# An antibody Fv against an acyl carrier protein

The starting design is an antibody Fv modelled against an acyl carrier protein from Eubacteriales. Its heavy chain lies along an acidic loop, and its light chain meets the adjoining helix.

Target: MEVFTMVFEKVKHTIMDILGIPKDEILLESHLYDELDADSLDLSQIILELENTYKIEIENEDIANFETVEDIVKHVESKLS

Starting design: VH: EVQLVESGGGLVQPGGSLRLSCAASEFTISSSKMSWVRQAPGKGLEWVSVIIISGRTNYADSVKGRFTISRDNSKNTLYLQMNSLRAEDTGVYYCARSKDRPFAYWGQGTLVTVSS VL: DIQMTQSPSSLSASVGDRVTITCQASQDLLFSLNWYQQKPGKAPKLLIFDITKLQTGVPSRFSASGSGTDFTFTISSLQPEDIATYYCHQKVKKPWTFGQGTRLEIK

Computed backbone of the complex, before any changes:
Amino acid sequence: MEVFTMVFEKVKHTIMDILGIPKDEILLESHLYDELDADSLDLSQIILELENTYKIEIENEDIANFETVEDIVKHVESKLS
Amino acid sequence: EVQLVESGGGLVQPGGSLRLSCAASEFTISSSKMSWVRQAPGKGLEWVSVIIISGRTNYADSVKGRFTISRDNSKNTLYLQMNSLRAEDTGVYYCARSKDRPFAYWGQGTLVTVSS
Amino acid sequence: DIQMTQSPSSLSASVGDRVTITCQASQDLLFSLNWYQQKPGKAPKLLIFDITKLQTGVPSRFSASGSGTDFTFTISSLQPEDIATYYCHQKVKKPWTFGQGTRLEIK
């Protein structure tokens, strides 16, 4: 609950800052490209911010497979445990 | 197989308007990212506009402010409203579906000719 | 806007030849470079997405590679049905731009 919720809130804020989407429109099930209108460049910027925040590295192969907000949250969480 | 059928093309004068339709079958249009892509005679492909699942839209700079992409989910149909048409808008207009894959499904196209 | 430049603009080759088409982008495409085939009078058909991944039903003689700004599309053994124009396409940043196309003919 706590780590997952904290990571989700940070991911949501990061997406809001980069894409300009109101925070209440960003759900775990939201599709990054199809619903939030991210491009690959936007996703790379989101991931870079999260890498800097959490002092982690996320591989390009993994980034290319992210489809939903939840995919990002779970991946970041897995790097923190 | 997924079917996409464009219609509404034709001859129109510069400054005129035209509305293109794209009827979809075998899938729900609101469940996919839908685009318009055009091709001037003898030329290459140019992305025009997209509407994503949430309903947000985006446009190429060359058509921004003149064209509007929309959909009517009850008719399972995508639209492109084209206003203030110019000669350089002449071409074949395709609707294309991209879910999981970039532009994996295309319609046959409809010809728009802008000429005086 | 990301400019996409294909080489050559046209080529003629014999059945069985290895054919190579290149695509150069004005900036890094990350992982979002696609290839389409368009036969005369038809809509484009997706062949390859995400640089190297073959679309379902596409013959294995088609392949692609590359990274950064430089990409290559290859037909290992040209067949008569491969007469078409080939386009590279980026979905890294809107507007999503295509290369100018490479027209391929069978000699």

Every structure and outcome here is a computed prediction, not a measurement. Binder residues carry H: or L: for the heavy or light chain, and unprefixed residues are the target's. Numbering is sequential along each chain rather than following an antibody scheme.

H:Lys33, H:Ile52 and H:Ile53 cover the target loop from Tyr33 to Asp37. L:Lys94 forms salt bridges with Asp37 and Asp39, while CDR-L1 gathers around Ser40. Each trial modifies the running best, initially this design, and is compared with it.

## CDR-H2 and its light-chain partners

Q: In CDR-H2, H:Arg56 rests against target Ile21. Is H:R56L predicted to bind better or worse than the running best?

A: Worse, and no reliable pose emerges. Leucine could suit Ile21, but arginine's reach or charge may matter more on this acidic surface.

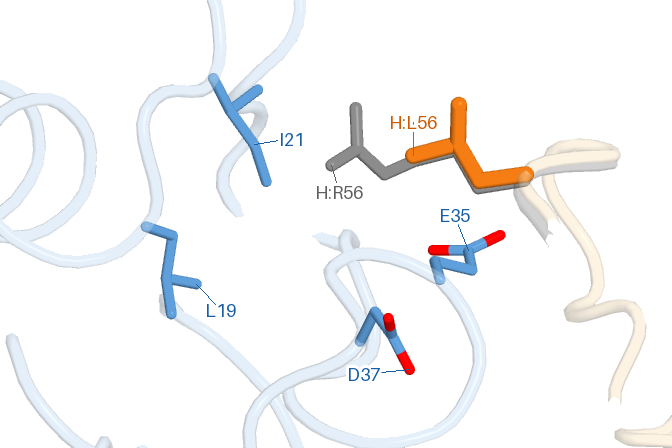
H:R56L laid onto the earlier pose near Ile21 and Glu35, with the old side chain gray, the new one orange and target residues blue. Only one of the repeated predictions is pictured each time, with dashes for its possible hydrogen bonds; the text follows the consensus of the predictions, so the two can differ.

Q: H:R56M replaces the same arginine, and L:K93H replaces a CDR-L3 lysine that grazes Asp39 and Leu41. Is the modelled binder stronger, weaker or unchanged?

A: Weaker, with its placement uncertain. Both substitutions give up positive charge, a plausible cost that cannot be assigned to either alone.

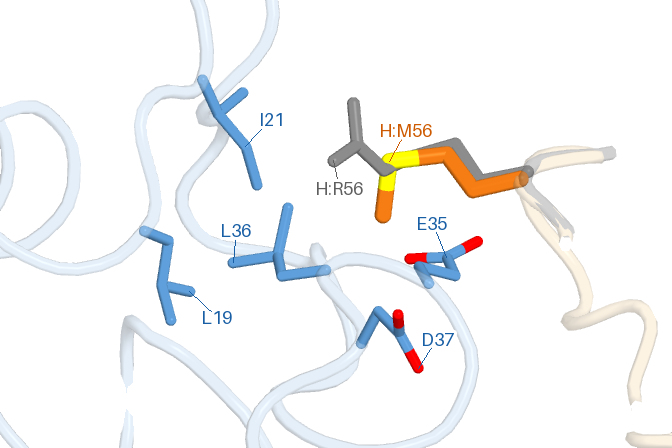
H:R56M laid onto the earlier pose near Ile21, Glu35 and Leu36.

Q: H:Ile53 lies against Asp34 and Glu35, making a backbone hydrogen bond with Asp34. What does H:I53V, together with L:K93Y at the edge of Leu41, do to predicted binding?

A: It weakens, and the model cannot settle on a pose. Reduced packing or the lost lysine charge could be responsible.

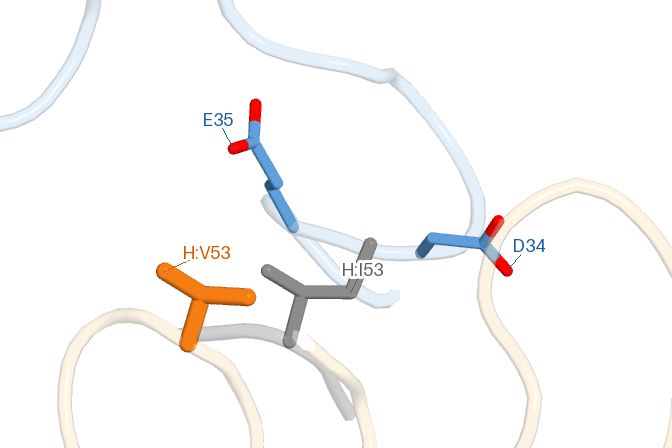
H:I53V beside Asp34 and Glu35.

## The light chain around Ser40

Q: The backbone of L:Val92 hydrogen-bonds with those of Ser40 and Leu41. Is L:V92I, paired with neighboring L:K93R, expected to bind better or worse?

A: Worse, without a dependable pose. Charge is preserved, so added bulk beside the backbone bonds may be the difficulty.

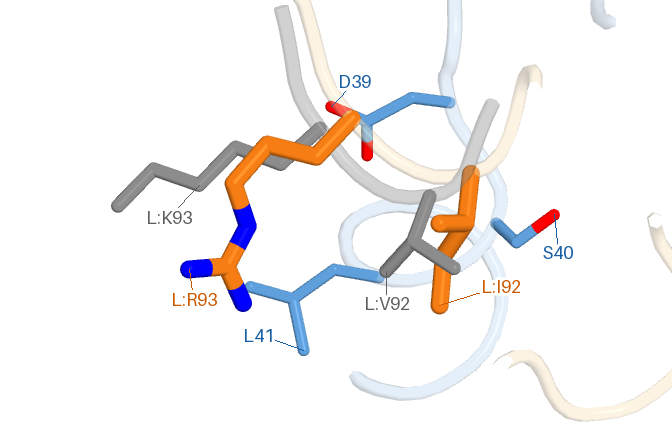
L:V92I and L:K93R beside Asp39, Ser40 and Leu41.

Q: In CDR-L1, L:Phe31 sits against Ser40, Ile63 and Ala64. Does L:F31T give a stronger, weaker or unchanged binder in the prediction?

A: A weaker one, which cannot be placed with confidence. Threonine probably covers too little of this largely nonpolar patch.

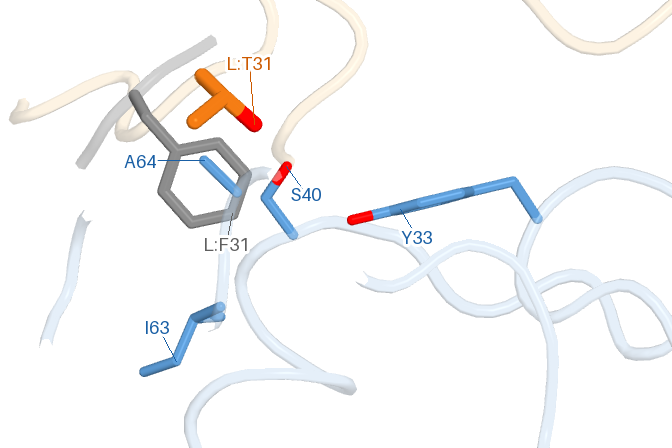
L:F31T near Ser40, Ile63 and Ala64.

Q: L:Ser32 hydrogen-bonds to Ser40, while H:Asn58 in CDR-H2 has no consistent target contact. How do H:N58F and L:S32A affect computed binding?

A: It weakens, and the pose is unresolved. Alanine lacks the bonding hydroxyl, although the new phenylalanine could also be at fault.

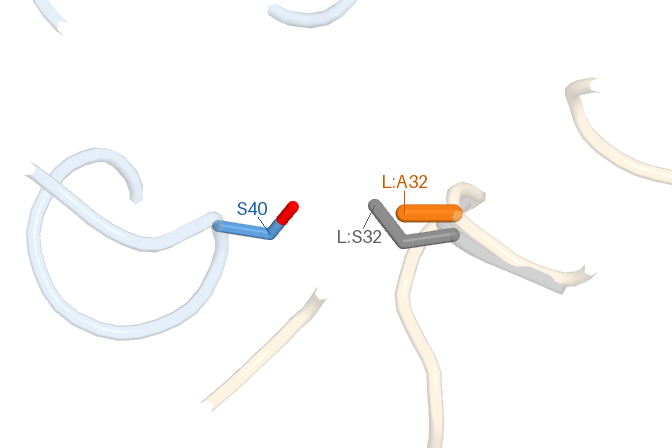
L:S32A laid onto the earlier pose beside Ser40.

## The acidic loop and the Ile63 patch

Q: In CDR-H1, H:Lys33 hydrogen-bonds to the Tyr33 backbone and leans on Asp34. Is H:K33H predicted to bind better or worse?

A: Worse, with no trustworthy pose. Histidine is shorter and mostly neutral, so this acidic loop may need a long, positive side chain.

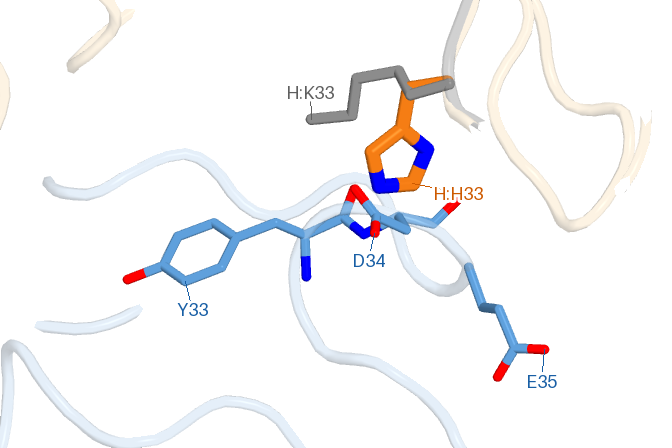
H:K33H laid onto the earlier pose near Tyr33 and Asp34.

Q: L:F31R puts a positive charge where phenylalanine covers Ser40, Ile63 and Ala64. Is the modelled binder stronger, weaker or unchanged?

A: Weaker, and its position is unclear. Although the target is acidic overall, this patch probably favors a nonpolar ring.

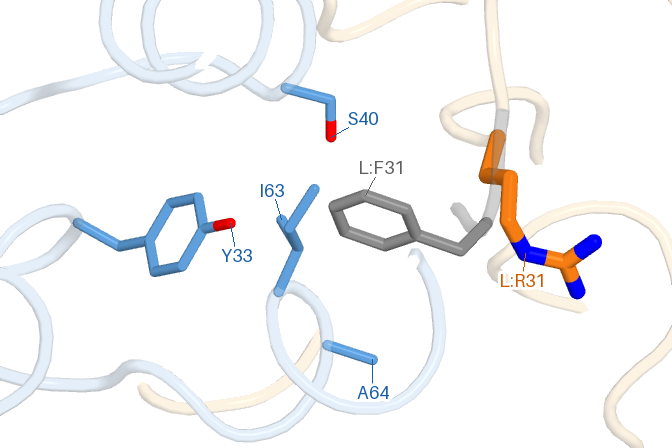
L:F31R near Ser40, Ile63 and Ala64.

Q: H:I53T changes the isoleucine against Asp34 and Glu35, and H:R56Y changes the arginine against Ile21. What happens to predicted binding?

A: It weakens, leaving no credible pose. Every variant lacking H:Arg56 has fallen behind, which casts suspicion on the tyrosine without isolating it.

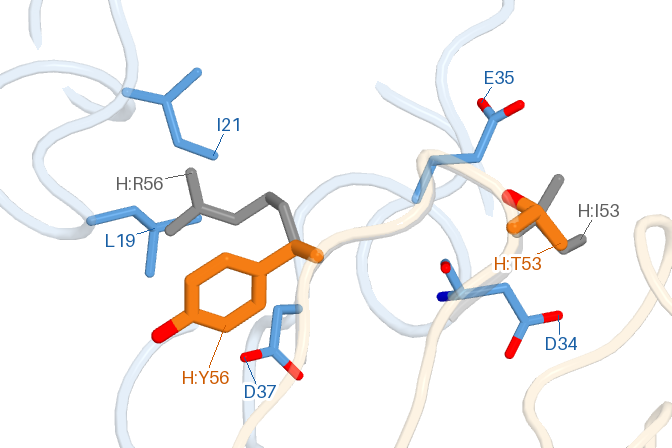
H:R56Y and H:I53T laid onto the earlier pose near Ile21, Asp34 and Glu35.

Q: L:F31L keeps a hydrophobic side chain at the contact with Ser40, Ile63 and Ala64. Is it expected to bind better or worse?

A: Worse, again with an uncertain pose. Taken with threonine and arginine, this suggests that the ring's broad, flat shape matters.

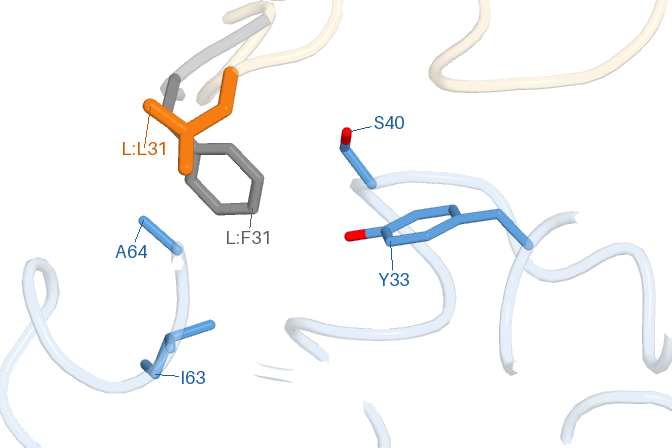
L:F31L near Ser40, Ile63 and Ala64.

Q: In CDR-H3, H:Asp100 sits near Glu67, which is also negative. Does H:D100Y make the predicted binder stronger, weaker or no different?

A: Weaker, with no convincing pose. Removing the like charge is not enough here, perhaps because tyrosine is too bulky.

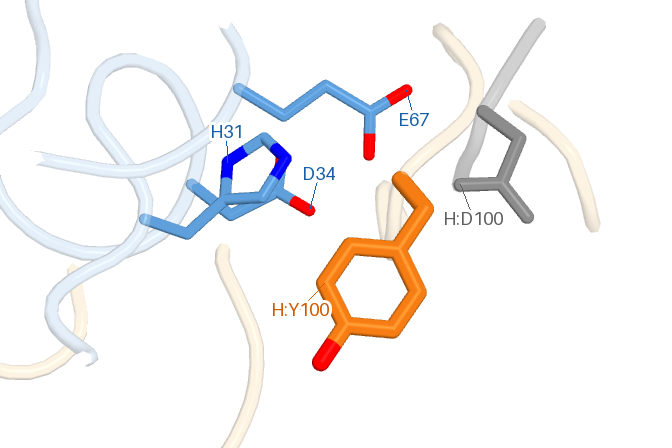
H:D100Y near His31, Asp34 and Glu67.

Q: In CDR-H2, H:Ile52 presses against Asp37. What consequence does H:I52S have for modelled binding?

A: It becomes far stronger, and this variant is the new running best. H:Ser52 hydrogen-bonds to the Glu35 backbone. Elsewhere, L:Lys93 settles against Leu41 and L:Lys94 gains a hydrogen bond to the Asp37 backbone. A small hydroxyl probably suits this polar loop better than a branched hydrocarbon, and may let both chains seat more snugly.

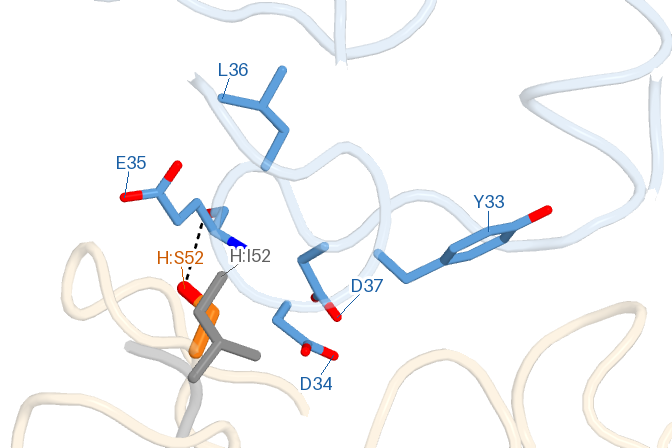
H:I52S beside Glu35, Leu36 and Asp37.

## CDR-L3 and CDR-H3

Q: In the running best, L:Val92 makes a backbone hydrogen bond with Leu41. Is L:V92I alone predicted to bind better or worse?

A: Worse. Isoleucine packs against Ser40 and Leu41 and bonds to both through its backbone, but L:Leu30 loses its contact with Ser40. The larger side chain may displace its neighbor, so local gains need not improve the whole interface.

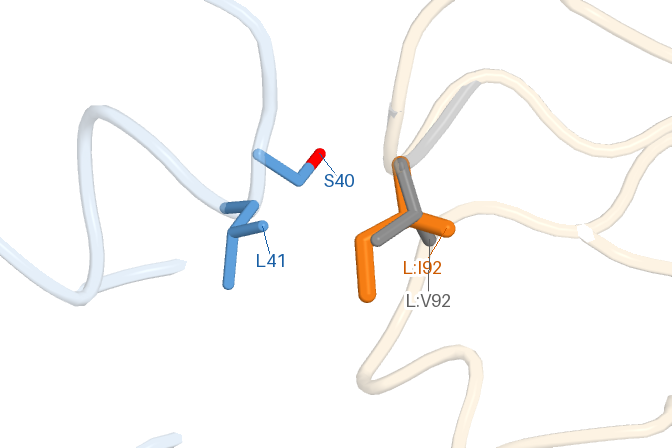
L:V92I beside Ser40 and Leu41.

Q: H:Asp100 now hydrogen-bonds to His31 and, through its backbone, to Asp34, while lying near the negative charges of Asp34 and Glu67. Does H:D100N give a stronger, weaker or unchanged binder in the model?

A: A stronger one, which becomes the running best. H:Asn100 keeps the Asp34 bond, and both touches and hydrogen-bonds to Glu67, though the His31 bond and the packing of L:Lys93 on Leu41 drop away. The amide likely removes repulsion and supplies a donor without tyrosine's bulk.

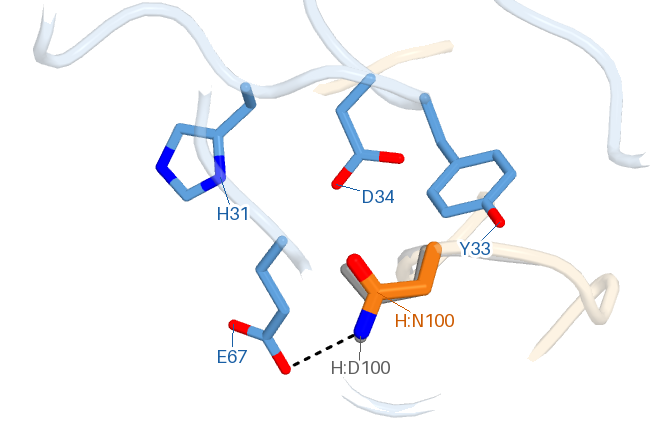
H:D100N near His31, Asp34 and Glu67.

## The rim and the center

Q: In CDR-L2, L:Lys53 only brushes Asn65. What does L:K53L do to predicted binding?

A: Very little, so the running best stays. Leucine makes no lasting target contact, suggesting that this position is peripheral.

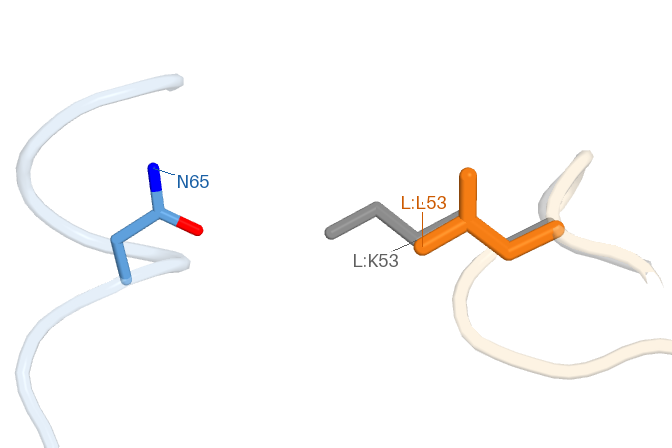
L:K53L near Asn65.

Q: H:Lys33 bonds to the Tyr33 backbone, touches Asp34 and now forms a salt bridge with Asp37. H:Ile53 still lies against Asp34 and Glu35. Are H:K33R and H:I53T together expected to bind better or worse?

A: Better, and both are carried forward. H:Arg33 keeps the lysine's contacts and adds packing against Tyr33. H:Thr53 gives up packing on Glu35 but adds a hydrogen bond to the Asp34 backbone. Elsewhere, H:Arg56 reaches Leu36, L:Val92 regains its Ser40 backbone bond and L:Lys93 returns to Leu41.

Arginine's broad charged tip and threonine's hydroxyl both plausibly suit this loop, but neither can take the credit alone. H:I53T also appeared in a weaker variant with H:R56Y, so its context may matter.

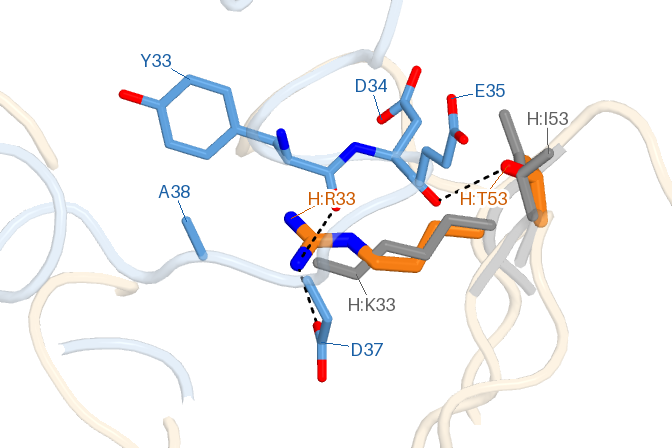
H:K33R and H:I53T beside Tyr33, Asp34 and Asp37.

Q: In CDR-L1, L:Leu30 rests on Ser40. Is the predicted binder stronger, weaker or unchanged with L:L30I?

A: About unchanged, and the substitution is not kept. Isoleucine only skims Ser40, Leu41, Ser44 and Asn60, so the exact shape here seems to matter little.

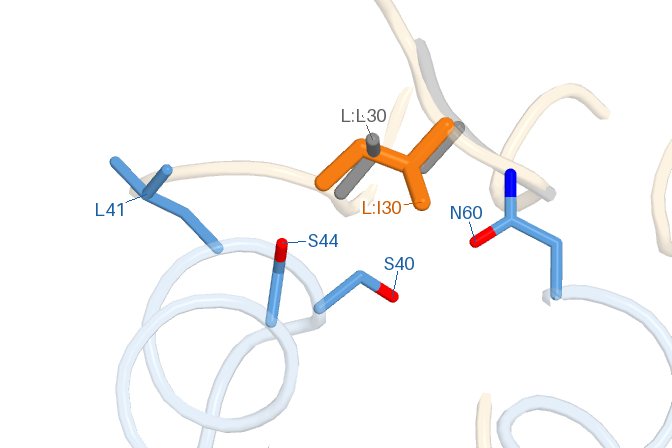
L:L30I near Ser40, Leu41, Ser44 and Asn60.

## What this target wants

The overall best carries H:I52S, H:D100N, H:K33R and H:I53T. It has a confidently modelled interface and is predicted to bind far better than the starting design.

Final design: VH: EVQLVESGGGLVQPGGSLRLSCAASEFTISSSRMSWVRQAPGKGLEWVSVISTSGRTNYADSVKGRFTISRDNSKNTLYLQMNSLRAEDTGVYYCARSKNRPFAYWGQGTLVTVSS VL: DIQMTQSPSSLSASVGDRVTITCQASQDLLFSLNWYQQKPGKAPKLLIFDITKLQTGVPSRFSASGSGTDFTFTISSLQPEDIATYYCHQKVKKPWTFGQGTRLEIK

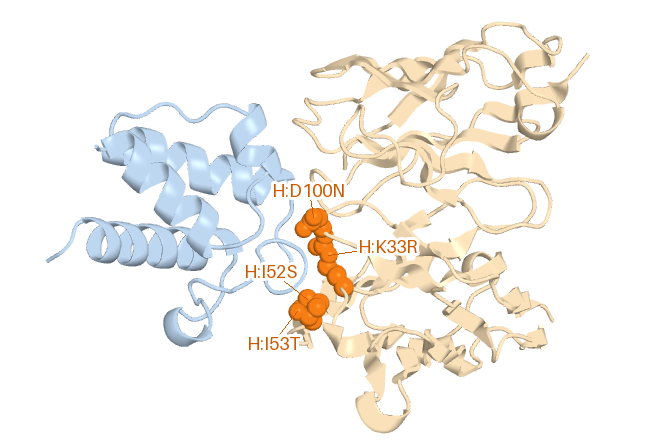
The final complex, with the target pale blue, the binder pale orange and side chains that differ from the start as orange spheres.

The predictions favor small hydrogen-bonding side chains against the target's acidic loop. H:Ser52 and H:Thr53 engage the backbones of Glu35 and Asp34, while neutral H:Asn100 bonds to His31, Asp34 and Glu67. Long, positive residues surround them: H:Arg33 and L:Lys94 pair with Asp37, H:Arg56 covers Ile21 and Leu36 while pairing with Glu25, and H:Arg101 meets Tyr33.

On the light chain, the predictions favor the L:Phe31 ring over Ile63 and Ala64, the L:Ser32 hydroxyl at Ser40, and compact L:Val92 against the Ser40 and Leu41 backbone. L:Leu30 and L:Lys53 each tolerate the one replacement tried.

They disfavor a branched hydrocarbon at H:52, an acid or a large ring at H:100, extra bulk at L:92, and the loss of the ring at L:31 or of the long, positive side chains at H:33 and H:56.